# A minibinder against a NUDIX hydrolase, swap by swap

The target is a NUDIX hydrolase.

Target sequence: MRVEPRRAASLPAGLRRRPYCGKVPVPTPAPPEGRPPVRPTLRRVDETSAGGLVLDRLGPTARGALIGRMDRRGRLLWSLPKGHVEKGEAEPETAVREVAEETGIRGTVVGKLGAIDFWFVADGRRVHKTVHHYLLVADDPVHGLELSDADVEVSEVAWVPLAELAGRLAYADERRLLERVPALLAETA

Starting binder: MEELLEELLEKFKEAGYEEEDFQLNNPTEEGEPVPVQLDPDVDKEDAREVLKDLIEEYNLEIV

Predicted starting complex, target first:
């Protein structure tokens, strides 16, 4: 019996998709040539995003929607939906929009979980990114999860029980945000 | 933090890591170690060993 000679496993791993710095900037003109070395040498860019955790209901039996993105080695990493704040958009509006785009769930803001700052390099630029996270509740609890369109790097979406969220999230800063969920739920109860 | 990031990029590269292998997060409060979040593909225990001197010199914490 002949073994299939083609292995496609390396192609997805070569995409270099990282959940919080995995975006590839749109094509830009080549930078000016001959730039003198300066310390610090990299250009600084500030980026602001918003997103959050949408719950299917309020209360201790709630489930939250997480998104799965493939890392550069093809492993599925779970994280909170988020995206860039667009011109003229308030952060809570961005959170509602991005959560809906990435999970298919429209929600209403319950309160703020917090903000996460990170510093990294992308395309030769120093990026300071701030992500404002909100707790949301789904407007329609019977609404099913829906993968966003193909131009979003989300591979999977899932409802995850509240008690299991910390074990599922790949990133420590997002896990820390969960610490505020009980307080926000108590305020709405 | 921008200056720290740029300096660590060179040091991490010398130790065999890529620019996209790490990011810096906010410390809980001033004076606390700066959290370094590694790409999940990177073995944290290996990184703690390889970067031991950098972790101490720059007051870092692999998270």

All structures and binding effects described here are computed predictions, not laboratory measurements.

## The binder's loops and helices

The first variant carries T28E, at a binder loop position that only grazes target R176. It scores above the starting design and becomes the current lead. E28 makes light contact with target V26 and R176. A negative charge near arginine may help, but no salt bridge forms in this model. The binder also shifts, gaining contacts with target P40, T41 and A122 while losing hydrogen bonds to target D117 and D173, so the cause may not be local.

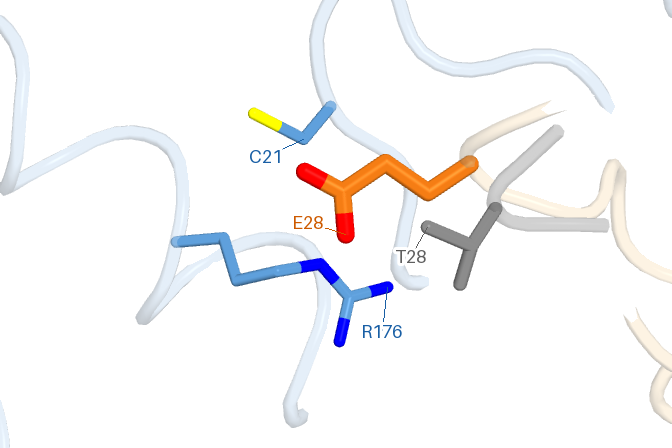
T28E near target C21 and R176, with the old binder overlaid on the new pose, the old side chain in gray, the new one in orange and target residues in blue. In every panel, a dashed line is a polar contact in that particular model; a bond that most other predictions lack is treated as absent in the text.

E57K reverses a charge in the binder's second helix, where E57 rests against target P32 and forms a salt bridge with target R35. The swap is predicted to be tolerated, with no clear gain, and is not kept. K57 has no lasting contact, but the shifted binder gains hydrogen bonds to target D117 and D173, which may offset losses here and along its first helix.

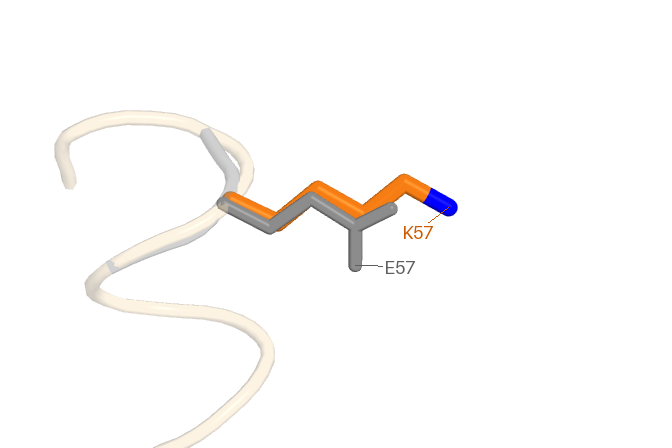
E57K, with the old binder overlaid on the new pose and no target residue near enough to draw.

In E7D/L9I/Q37G, two swaps fall in the first helix and one in the second strand. Binder E7 pairs with target R35 and touches V38, binder L9 lies against target V121, and binder Q37 brushes target P19 and Y171. The variant scores far below the current lead. It cannot be placed reliably on the target. Aspartate and isoleucine suit helices less well than the residues they replace, and glycine can loosen a strand, but no single swap can be blamed.

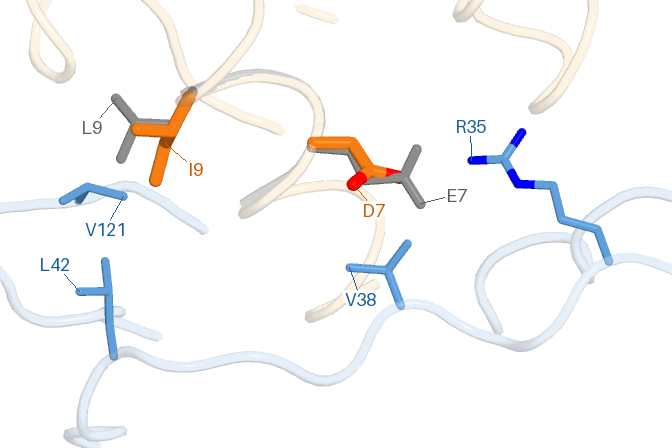
E7D and L9I, overlaid on the earlier design's pose, with target R35, V38, L42 and V121.

## The first strand and the surfaces around it

Q23I alters the binder's first strand, where glutamine lies against target R18, F118 and F120. This variant underperforms the current lead in silico. I23 still touches both phenylalanines but loses target R18, and the binder adopts a different pose. Despite its aromatic neighbours, the position seems to benefit from glutamine's reach and polar tip.

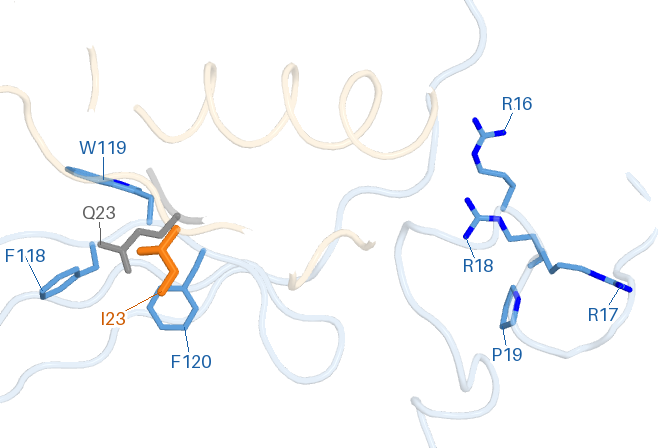
Q23I with target R18, F118, W119 and F120.

E6G removes a first-helix side chain that touches target P40, hydrogen-bonds to target T41 and L42, and forms a salt bridge with target R126. The swap is predicted to diminish binding. G6 holds no steady contact, and the binder sits differently. Both the lost polar interactions and glycine's weak helix preference probably contribute.

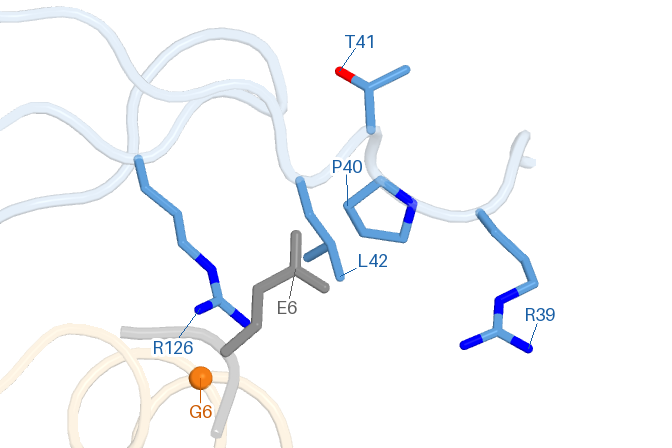
E6G with target P40, T41, L42 and R126.

N26Y/P27W/Q37I changes the loop after the first strand, along with the second strand. Binder N26 pairs its backbone with that of target D117, hydrogen-bonds to the backbone of target V26, and touches target Y20, P25 and W119. Binder P27 also meets target V26, while Q37 skims target P19 and Y171. The combination is predicted to be severely damaging. No dependable pose emerges. The aromatic rings might crowd the loop, though their effect cannot be separated from that of Q37I.

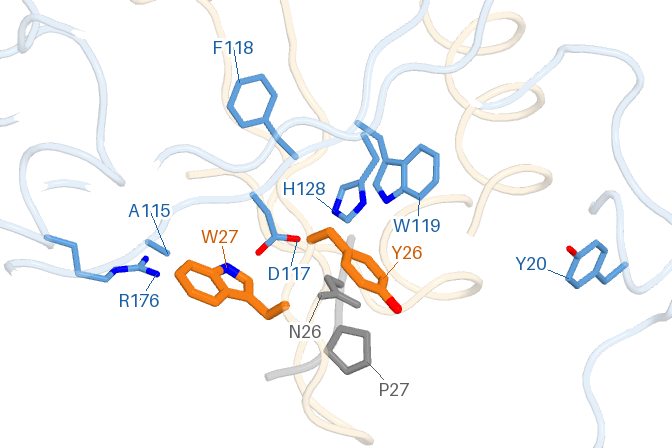
N26Y and P27W with target Y20, D117, F118, W119 and R176.

Next comes Q23F/D39N/P40Q. Binder Q23 contacts target R18, F118 and F120, while in a later loop D39 forms a salt bridge with target R72 and the binder's own P40 grazes target D71 and R75. In silico, the variant underperforms by a wide margin. Its placement is too uncertain to read contacts from. Losing a polar tip, a negative charge or proline's rigidity could each matter.

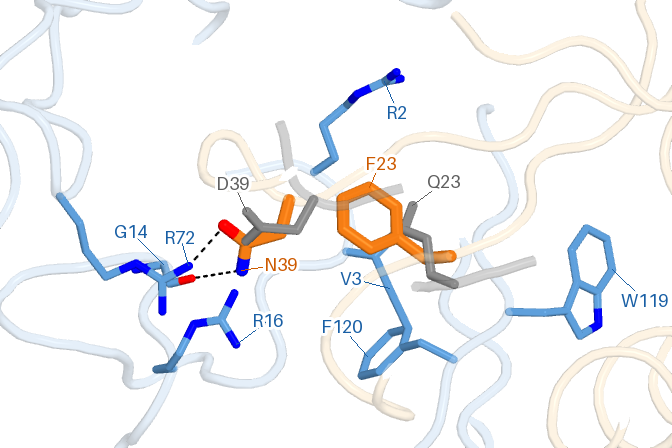
Q23F and D39N with target R16, R72, W119 and F120.

## Charged positions in the helices and loops

E3D shortens a first-helix side chain that leans on target V38 and P40. The variant scores about level with the current lead, which stays in place. D3 keeps the contact with target P40, gives up V38 and forms a salt bridge with target R126, while binder E2 picks up target W119. The exchange appears roughly even.

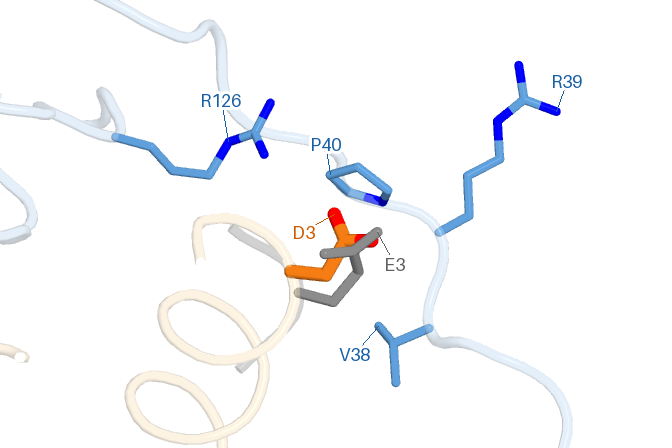
E3D with target V38, R39, P40 and R126.

E28D/P40L/E57P spans two loops and the second helix. Binder E28 lightly touches target V26 and R176, binder P40 brushes target D71 and R75, and binder E57 meets target P32 and pairs with R35. Together the swaps are predicted to diminish binding sharply. The model settles on no reliable arrangement. Since E57K gives up the same contacts at no clear cost, proline disrupting the helix is a more plausible cause than the lost salt bridge, but either loop swap could also be responsible.

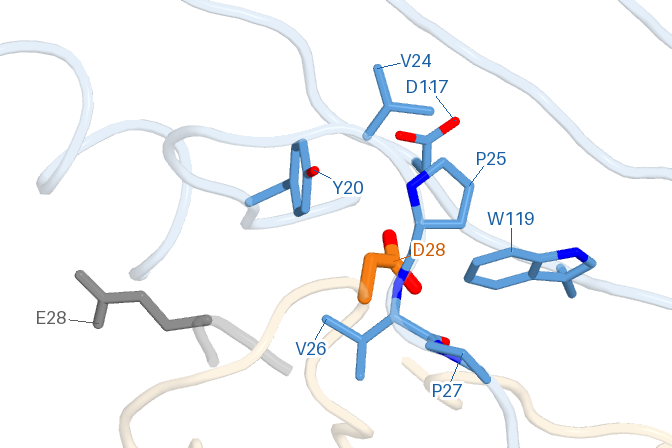
E28D, overlaid on the earlier design's pose, with target Y20, V26, D117 and W119.

D21Y replaces a binder loop aspartate that forms a salt bridge with target R72. It scores below the current lead. Y21 finds no steady partner, and in the shifted pose binder E19 loses contact with target A122. Charge pairing seems more useful here than aromatic surface.

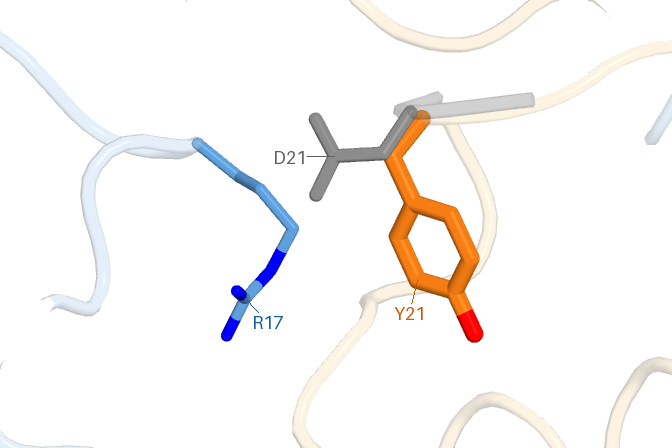
D21Y near target R17, with the old binder overlaid on the new pose.

E7K reverses the charge of a first-helix residue that pairs with target R35 and touches target V38. The swap is predicted to boost binding greatly, and this variant becomes the current lead. K7 itself makes no steady contact. Instead the binder shifts: its E2 reaches target W119, its Q23 hydrogen-bonds to target D173 and its N25 meets target F118, while its E3 and E6 leave target P40. Releasing the R35 pairing may let the binder settle more favorably along the target's strand. A salt bridge in a model is not necessarily worth keeping.

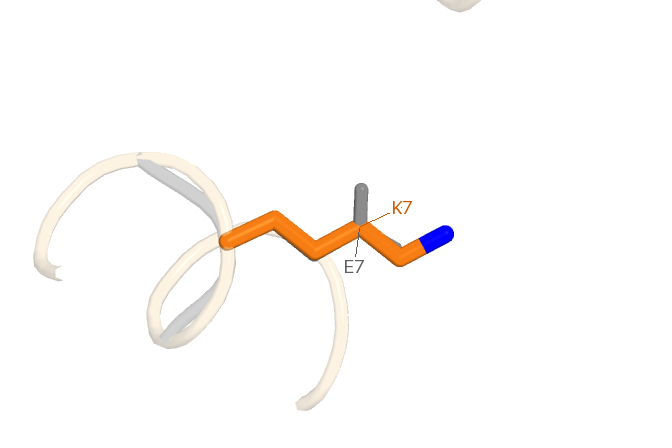
E7K, with the old binder overlaid on the new pose and no target residue within drawing range.

## The strands and loops facing target D117 and D173

N25L changes a first-strand asparagine that lies against target F118 and hydrogen-bonds to target D173. The variant scores far below the current lead. Leucine, though similar in size, keeps only the F118 contact. As the pose shifts, binder Q23 also loses its bond to D173, suggesting that this target carboxylate needs polar partners.

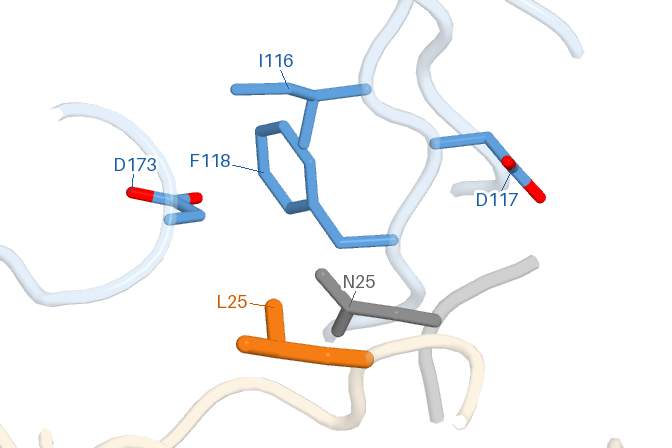
N25L with target I116, D117, F118 and D173.

E19A/E20S/N26T alters the loops on either side of the first strand. Binder E19 touches target V121 and hydrogen-bonds to the backbone of target D123, E20 grazes target R72, and N26 rests against target D117, backbone bonded to backbone. The set is predicted to be advantageous and is carried forward as the current lead. A19 retains the V121 contact, S20 hydrogen-bonds to R72, and T26 keeps the backbone pairing while adding hydrogen bonds to the backbone and side chain of D117. The new hydroxyl groups are plausible contributors, but the pose also shifts and no swap is tested alone.

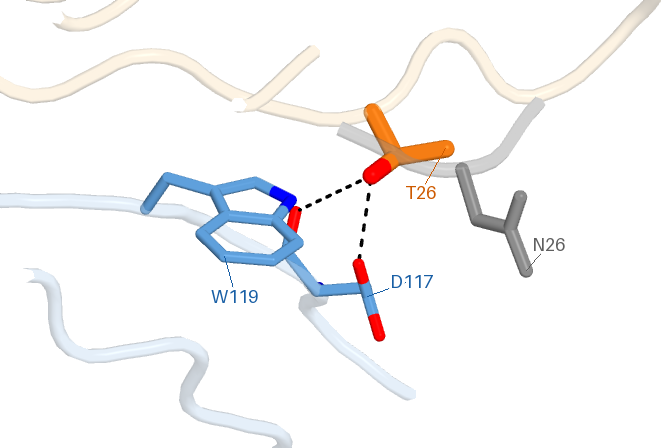
N26T with target D117 and W119.

T26N/E28S/D39P changes binder loop residues that each face a charge: T26 hydrogen-bonds to target D117, E28 now forms a salt bridge with target R176, and D39 pairs with target R75. This variant heavily underperforms the current lead in silico. It has no trustworthy pose. The loss of the hydroxyl and the acidic groups may be responsible, as may proline's constraint on the backbone.

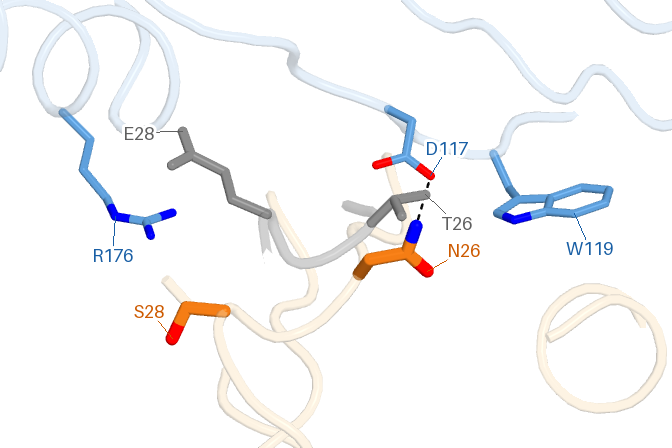
T26N and E28S with target D117, W119 and R176.

Q37L replaces the second-strand glutamine, which in the current lead hydrogen-bonds to the backbone of target A172 and D173 and to the D173 side chain. The swap is predicted to be highly damaging. L37 still touches D173, but its side chain cannot hydrogen-bond, and binder Q23 loses its own bond to D173 as the pose shifts. As with N25L, the likely cost is placing hydrocarbon where a carboxylate had an amide partner.

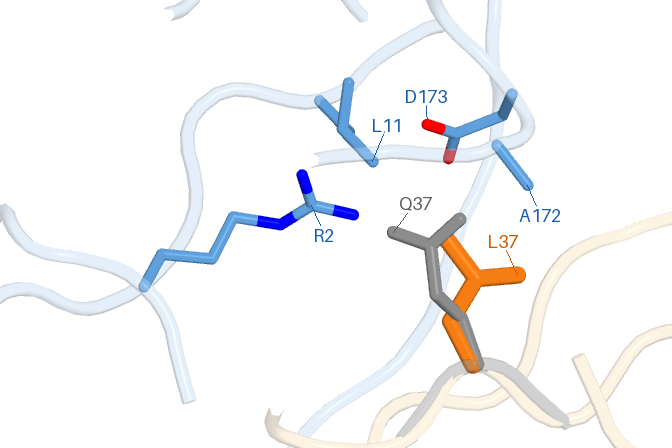
Q37L with target A172 and D173, the old binder overlaid on the new pose.

## What this target wants from a binder

The best design carries E7K/E19A/E20S/N26T/T28E. It scores far above the start, and its interface is modelled with confidence.

Final binder: MEELLEKLLEKFKEAGYEASDFQLNTPEEEGEPVPVQLDPDVDKEDAREVLKDLIEEYNLEIV

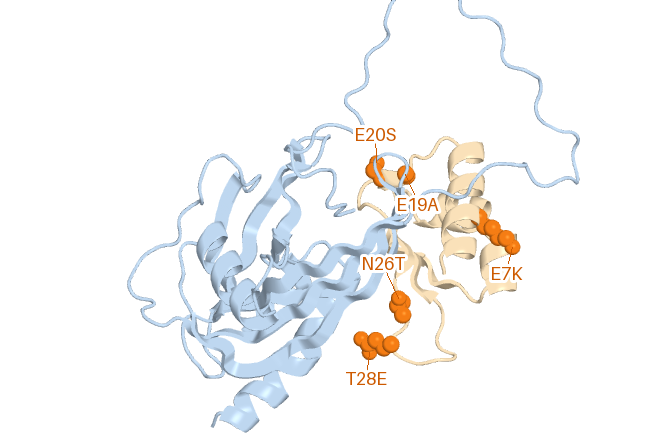
The whole final complex, with the target in pale blue, the binder in pale orange and side chains that differ from the start as orange spheres.

The predictions favor a binder that pairs its backbone with the target's strand, here through binder L24 to target W119 and binder T26 to target D117. Alongside, the binder's hydrophobic M1, L5 and L9 cover target W119 through V121. The clearest side-chain preference is for amides at binder positions 23, 25 and 37, all of which hydrogen-bond to target D173 in the final model.

Around this core, the predictions favor acidic residues facing the target's arginines: binder E6 with R126, D21 with R72 and E28 with R176. Binder E2, D39 and D41 make similar pairings, though none is tested alone. Small hydroxyl side chains fit at positions 20 and 26, with support only from a combined variant. Position 7 is an exception to the acidic pattern, as lysine is strongly preferred over glutamate despite making no steady contact.

The models argue against aliphatic replacements for the amides around target D173, glycine at binder position 6 and tyrosine at position 21. Combinations that add or remove proline also fare very poorly, although proline's own share of the cost remains unresolved.